The target is an antibiotic biosynthesis monooxygenase from Gammaproteobacteria.

Target sequence: MSAPDTPLVFYVKLQVKPERVQDWLDALHTLVDRMADEPAFVSCDLHRDAQDPTLFTLYERWNEASVEDFLAHQSTDYRAAYDALLPELLQRPREPQVLELLQSWR

Starting nanobody, numbered sequentially along its chain: QVQLQESGGGLVQAGGSLRLSCAASGSTFSLNYFGWYRQAPGKEREFVATITSSGSTYYADSVKGRFTISRDNAKNTVYLQMNSLKPEDTAVYYCAVWTYRAKFPGIIDYYWGQGTQVTVSS

Co-folded model of the target and the binder:
Amino acid sequence: MSAPDTPLVFYVKLQVKPERVQDWLDALHTLVDRMADEPAFVSCDLHRDAQDPTLFTLYERWNEASVEDFLAHQSTDYRAAYDALLPELLQRPREPQVLELLQSWR
Amino acid sequence: QVQLQESGGGLVQAGGSLRLSCAASGSTFSLNYFGWYRQAPGKEREFVATITSSGSTYYADSVKGRFTISRDNAKNTVYLQMNSLKPEDTAVYYCAVWTYRAKFPGIIDYYWGQGTQVTVSS
């Protein structure tokens, strides 16, 4: 029996419209509060770029075996509601990346 | 490629009603999510309503209780029923549809209609 593998990791860059930053933060908090109740959710870190106050990143960790399994669980109404807002809140489409953990230091 | 055509706009008195329609056409109808957006003069486009493939609906606070989004899959058409209209509802209304790219989580392709004008006089 294999132990659970390392979490699936996503890194998402979002360039938010300057006048809409608080609206985006509110929408994001609503989304993540719902995602945090999902069985596969591990963590989500929100950061703002230190020099660009409109550039944000999400570092998400999910207890999913593959991207395919993750995508199968993404059909939720609260994700659709969030995604519907993005055209009015973002300067450009968000930039997601799937990451592979190679090494950790403590 | 998806093409969207809105209709049903026009001039209406405050307190009145209008029903917008958005006909979707293309080589393949694989769309799961539809939305209505609007843009008032001098303002940016804003979200109005969305309907999911499961039929769940979400509304902007400014229209909740007055607007209803629905879809007719047999006609490939989405509707926006607008009741109790106010002058601040005056805008060009756009239908949109979006899809997620397979195997690339988080990438969304949005397709937009040409818009239909709604004018609400006081």

All structures and outcomes here are computed predictions, and real binding may differ.

Problem: What do Thr99Val, Tyr100Arg and Ala102Arg do in the binder's CDR3 loop?

Solution: The modelled interface deteriorates sharply, and no reliable pose emerges. Only Tyr100 had a steady contact, packing against and hydrogen bonding to target Asp83, but the three effects cannot be separated. The starting design remains the parent, the best design so far.

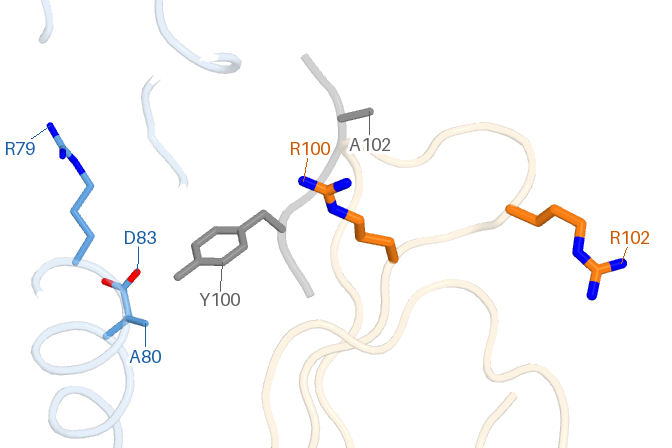
Tyr100Arg and Ala102Arg near target Arg79, Ala80 and Asp83, with old side chains gray, new ones orange and target residues blue. Each close-up shows one of several predicted models, with close polar atoms joined by dashes; only those that persist from model to model count as bonds in the text.

Problem: How does a variant with Ser56Phe in CDR2 and Pro105Asp in CDR3 fare?

Solution: Its modelled interface deteriorates. Phe56 still touches target Asp77 but lacks serine's hydrogen bond. Asp105 gives up proline's contacts with target Phe10, Val67, Phe70, Leu71 and Val98, a hydrophobic patch probably ill suited to a charge. Binder Gly106 also loses its backbone hydrogen bond to target Arg94.

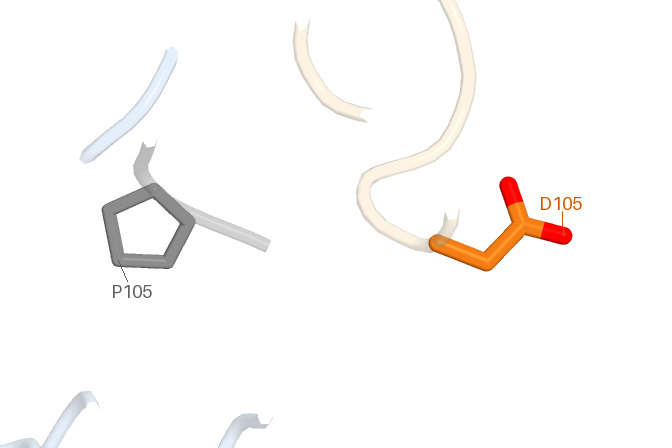
Pro105Asp, with the parent laid onto the variant's pose.

Problem: What follows from Pro105Phe, Ile108Val and Tyr110Phe in CDR3?

Solution: The modelled interface deteriorates greatly, leaving no dependable pose. Phenylalanine may fit proline's site poorly, valine shortens a side chain that lay against target Asp83 and Arg94, and Phe110 lacks the hydroxyl for bonding to the Asp83 backbone.

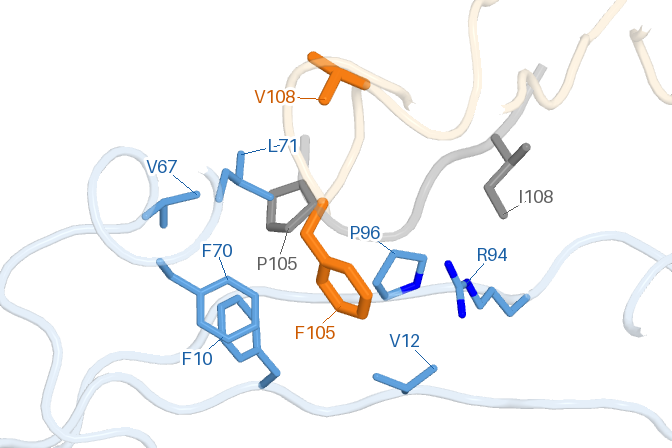
Pro105Phe and Ile108Val with target Phe10, Val67, Leu71 and Arg94.

Problem: What about Tyr33Asp in CDR1 with Tyr100Arg in CDR3?

Solution: The modelled interface improves, and this variant becomes the parent. Asp33 keeps the contact with target Ala80. Arg100 trades a hydrogen bond for a salt bridge to target Asp83 and reaches Gln74, despite the target's like-charged Arg94 nearby. Binder Thr52 gains packing against target Asp77 and Ala80, as does binder Trp98 against Asp83. Arginine at 100 is therefore tolerable, at least in this company.

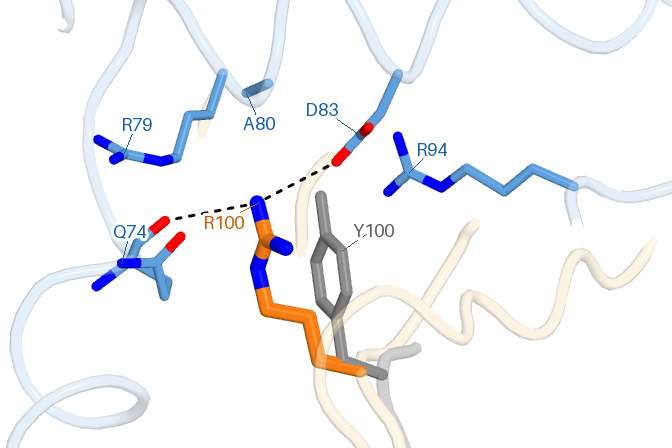
Tyr100Arg with target Gln74, Asp83 and Arg94.

Problem: What comes of Thr28Ile and Leu31Ser in CDR1 plus Lys103Asp in CDR3?

Solution: The modelled interface improves, so all three edits carry forward. Their own contacts do not explain why: before and after, positions 28 and 31 make no steady contact, and 103 only grazes target Leu71. Binder Phe104 newly meets target Pro96 and Val98, suggesting an indirect effect on the loop.

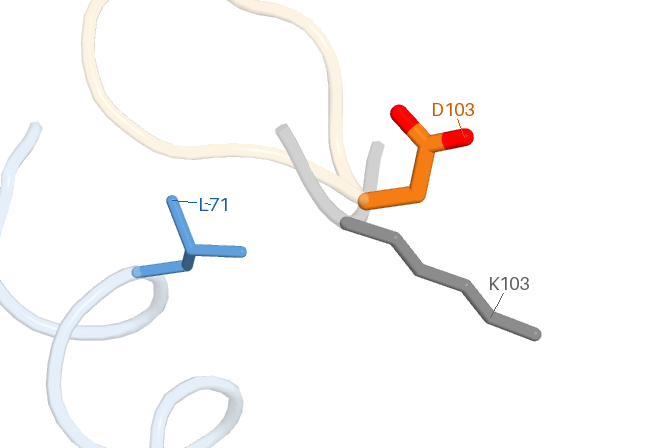
Lys103Asp beside target Leu71.

Problem: How do Phe104Leu and Ile107Ala in CDR3 affect the design?

Solution: They improve the modelled interface and join the parent. Phe104 lay against target Pro96, Gln97 and Val98, whereas leucine merely brushes Pro96. Ala107 retains its Pro96 contact, and binder Pro105 loses target Phe70. Reduced contact does not explain a gain, though smaller side chains may let the loop settle more easily.

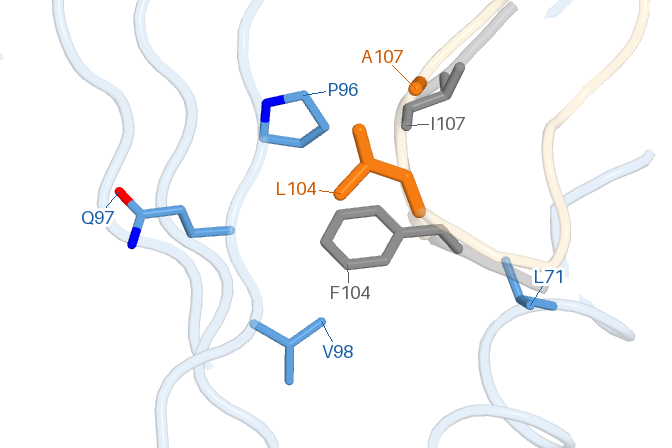
Phe104Leu and Ile107Ala with target Pro96, Gln97 and Val98.

Problem: What happens with Leu104Phe, Ala107Pro and Tyr110Asp in CDR3?

Solution: The modelled interface deteriorates severely, and the binder cannot be placed with confidence. Aspartate removes the tyrosine that rested on target Pro87 and bonded to the Asp83 backbone. Proline at 107 may also distort the loop beside target Pro96.

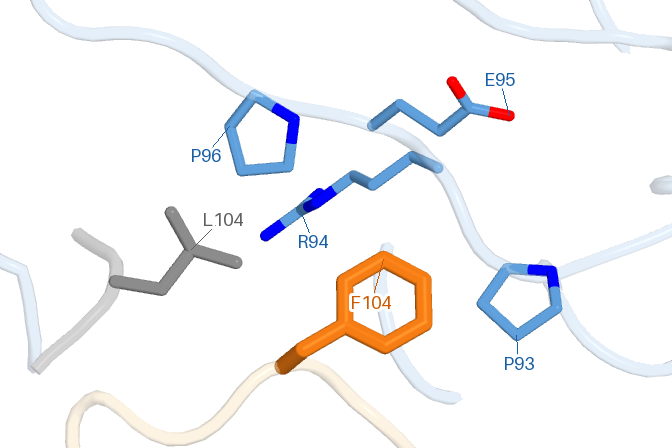
Leu104Phe near target Arg94, Glu95 and Pro96.

Problem: What is the effect of Thr50Ser and Ser56Asp in CDR2?

Solution: This pair makes the modelled interface deteriorate. Ser50 hardly reaches target Ala84, where threonine packed. Asp56 loses serine's hydrogen bond to target Asp77, plausibly through charge repulsion. Binder Thr52 also lets go of Asp77, and binder Asp33 of target Ala80, losses that gains elsewhere apparently fail to offset.

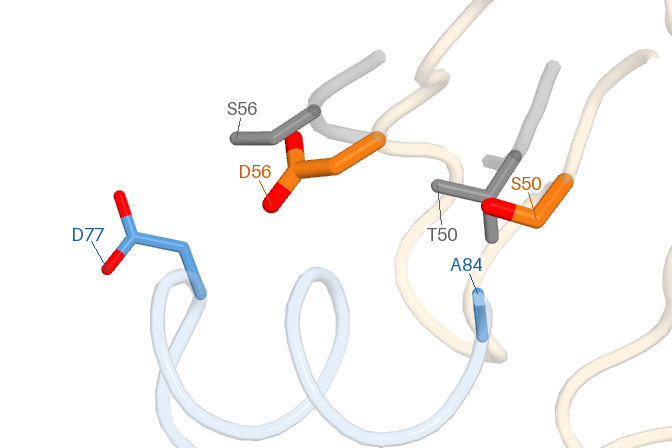
Ser56Asp and Thr50Ser with target Asp77 and Ala84.

Problem: Where do Arg100Gly and Gly106Val in CDR3 lead?

Solution: To a large deterioration of the modelled interface, with no trustworthy pose. Gly100 removes the side chain touching target Gln74. Val106 adds bulk where the binder's backbone bonds to target Arg94, a spot that may need glycine's small size or flexibility.

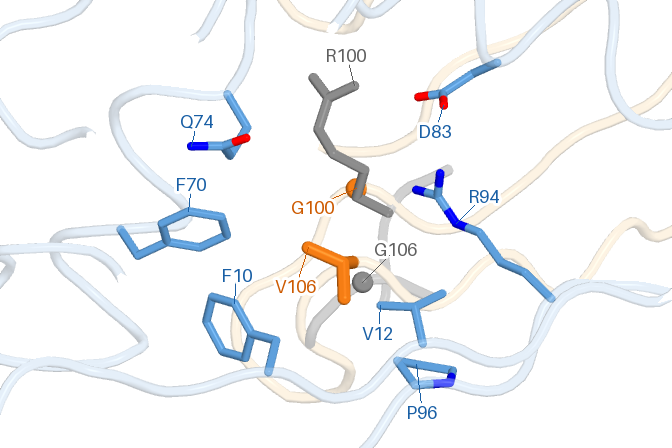
Gly106Val and Arg100Gly with target Phe10, Gln74 and Arg94.

Problem: And if Gly106Val comes with Arg100Asn?

Solution: Again the modelled interface deteriorates sharply and the pose is uncertain. The same contacts with target Gln74 and Arg94 are at stake. The shared valine is a natural suspect, but both variants also remove Arg100.

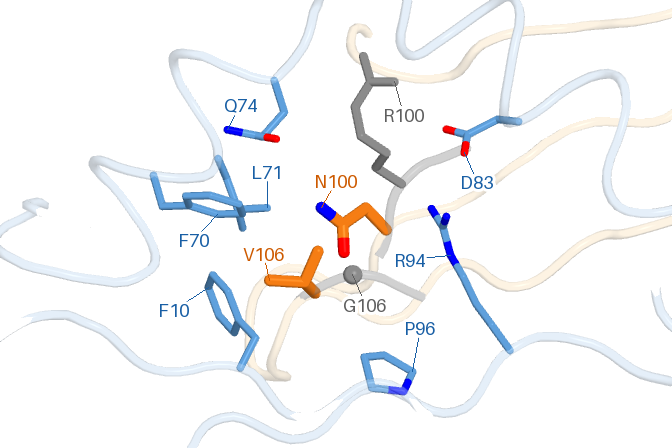
Arg100Asn and Gly106Val with target Gln74, Asp83 and Arg94.

Problem: What do Ser54Tyr in CDR2 and Trp98Leu and Pro105Ser in CDR3 bring?

Solution: The modelled interface deteriorates greatly, without a credible pose. In the parent, Ser54 bonds to target Asp77, Trp98 covers target Asp83 and Ala84, and Pro105 occupies the hydrophobic patch. Disturbing any of these could be responsible.

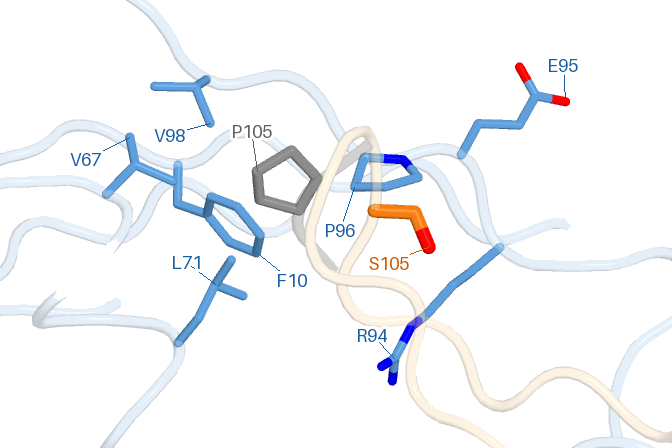
Pro105Ser with target Phe10, Val67, Leu71 and Val98.

Problem: How does the parent respond to Arg100Tyr and Ile108Val in CDR3?

Solution: The modelled interface is essentially unchanged, and the parent stays. Tyr100 exchanges arginine's contact with target Gln74 for packing and a hydrogen bond at Asp83, which the shorter Val108 now only skims. The edits may each be neutral or may cancel.

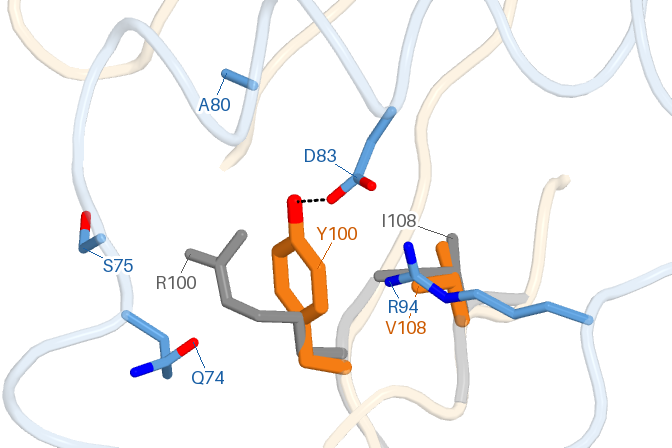
Arg100Tyr and Ile108Val with target Gln74, Asp83 and Arg94.

Problem: What results from Thr52Lys in CDR2 and Tyr110Gln in CDR3?

Solution: The modelled interface deteriorates steeply, and no pose is reliable. Lysine may be too long for threonine's place against target Asp77 and Ala80, while glutamine lacks the ring that Tyr110 lays on target Pro87.

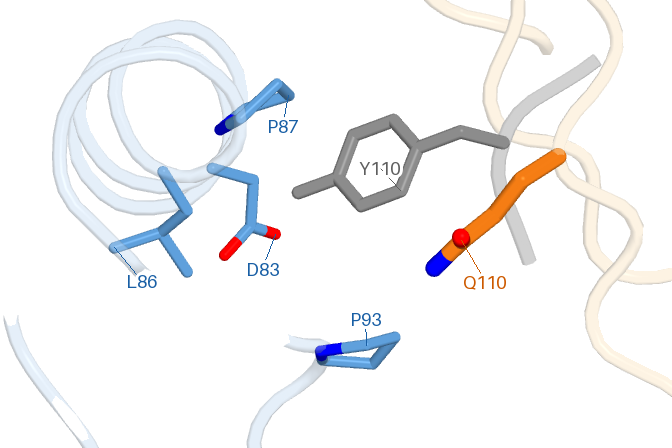
Tyr110Gln with target Asp83, Leu86 and Pro87.

Problem: How do Thr52Gln and Ser54Thr in CDR2 turn out?

Solution: The modelled interface deteriorates by a wide margin. Both positions lose their hydrogen bonds to target Asp77. Gln52 still touches target Ala80, but binder Asp33 no longer does. Both replacements can donate hydrogen bonds, so geometry seems to matter as well as polarity.

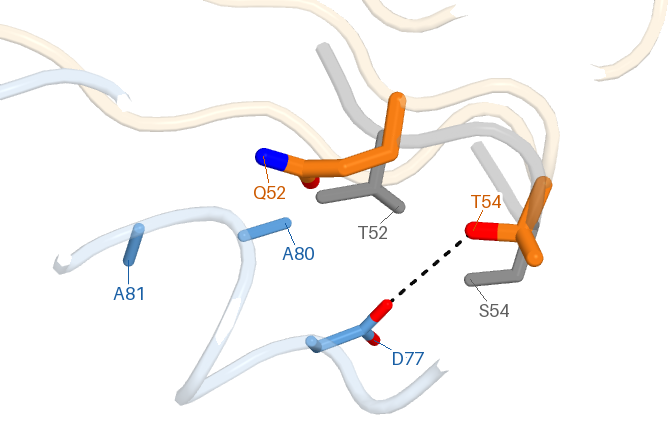
Thr52Gln and Ser54Thr with target Asp77, Ala80 and Ala81.

Problem: What of Tyr58Asp in CDR2 with Ile108Phe and Tyr110Arg in CDR3?

Solution: The modelled interface deteriorates severely, leaving the placement unresolved. Tyr58 lay against target Asp77 and Ala81, where another acid may be repelled. The other edits change the side chains meeting target Asp83 and Pro87, so the cause is uncertain.

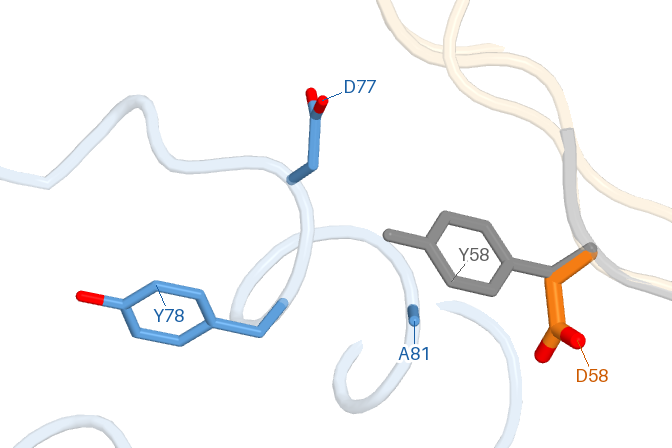
Tyr58Asp with target Asp77, Tyr78 and Ala81.

Problem: What happens with Leu104Phe and Ala107Val in CDR3?

Solution: The modelled interface deteriorates. Yet Phe104 regains packing against target Pro96 and Val98, Val107 keeps the Pro96 contact, and binder Pro105 recovers target Phe70. The contacts do not explain this, although it agrees with the earlier gain from shrinking both positions.

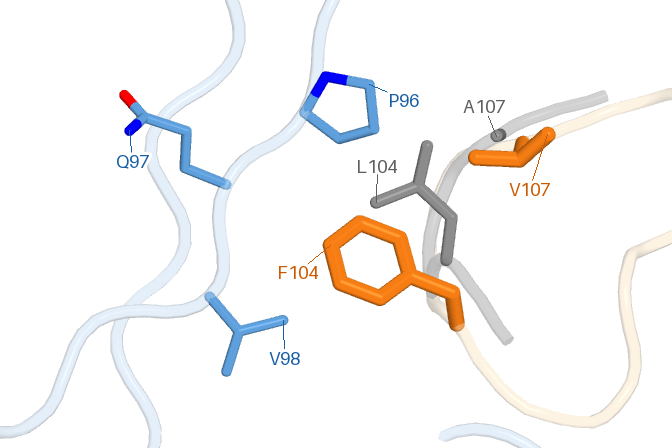
Leu104Phe and Ala107Val with target Pro96, Gln97 and Val98.

The best design carries Thr28Ile, Leu31Ser, Tyr33Asp, Tyr100Arg, Lys103Asp, Phe104Leu and Ile107Ala. Its modelled interface is confidently predicted and greatly improved over the start.

Final sequence: QVQLQESGGGLVQAGGSLRLSCAASGSIFSSNDFGWYRQAPGKEREFVATITSSGSTYYADSVKGRFTISRDNAKNTVYLQMNSLKPEDTAVYYCAVWTRRADLPGAIDYYWGQGTQVTVSS

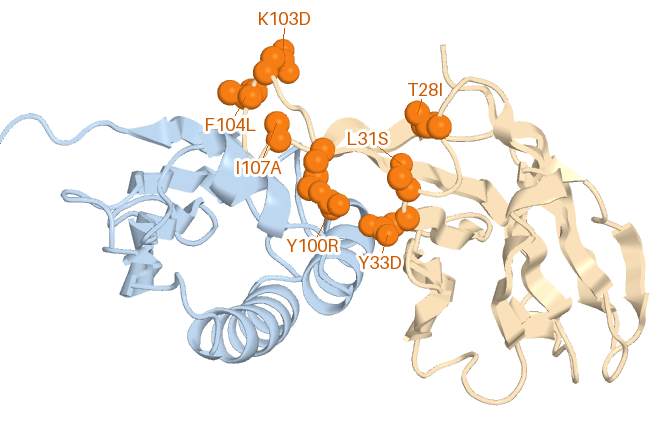
The final complex, with the target pale blue, the binder pale orange and side chains that differ from the start as orange spheres.

Against this target, the predictions favor small hydroxyl side chains, binder Thr52, Ser54 and Ser56, around target Asp77. Binder Thr50 and the aromatic Tyr58, Trp98 and Tyr110 cover the target's helical surface from Asp77 to Pro87. The unedited framework adds Tyr37, Phe47 and Trp112 there, plus a salt bridge from Glu44 to target Lys17.

In CDR3, the predictions favor Pro105 on the hydrophobic patch, Gly106 beside target Arg94, and the smaller pairing of Leu104 and Ala107. Position 100 can hold arginine or, alongside Val108, tyrosine. They disfavor acids or larger side chains facing target Asp77, and every variant replacing binder Pro105, Gly106 or Tyr110 fares worse. Because the edits come in groups, these preferences for single positions remain inferences.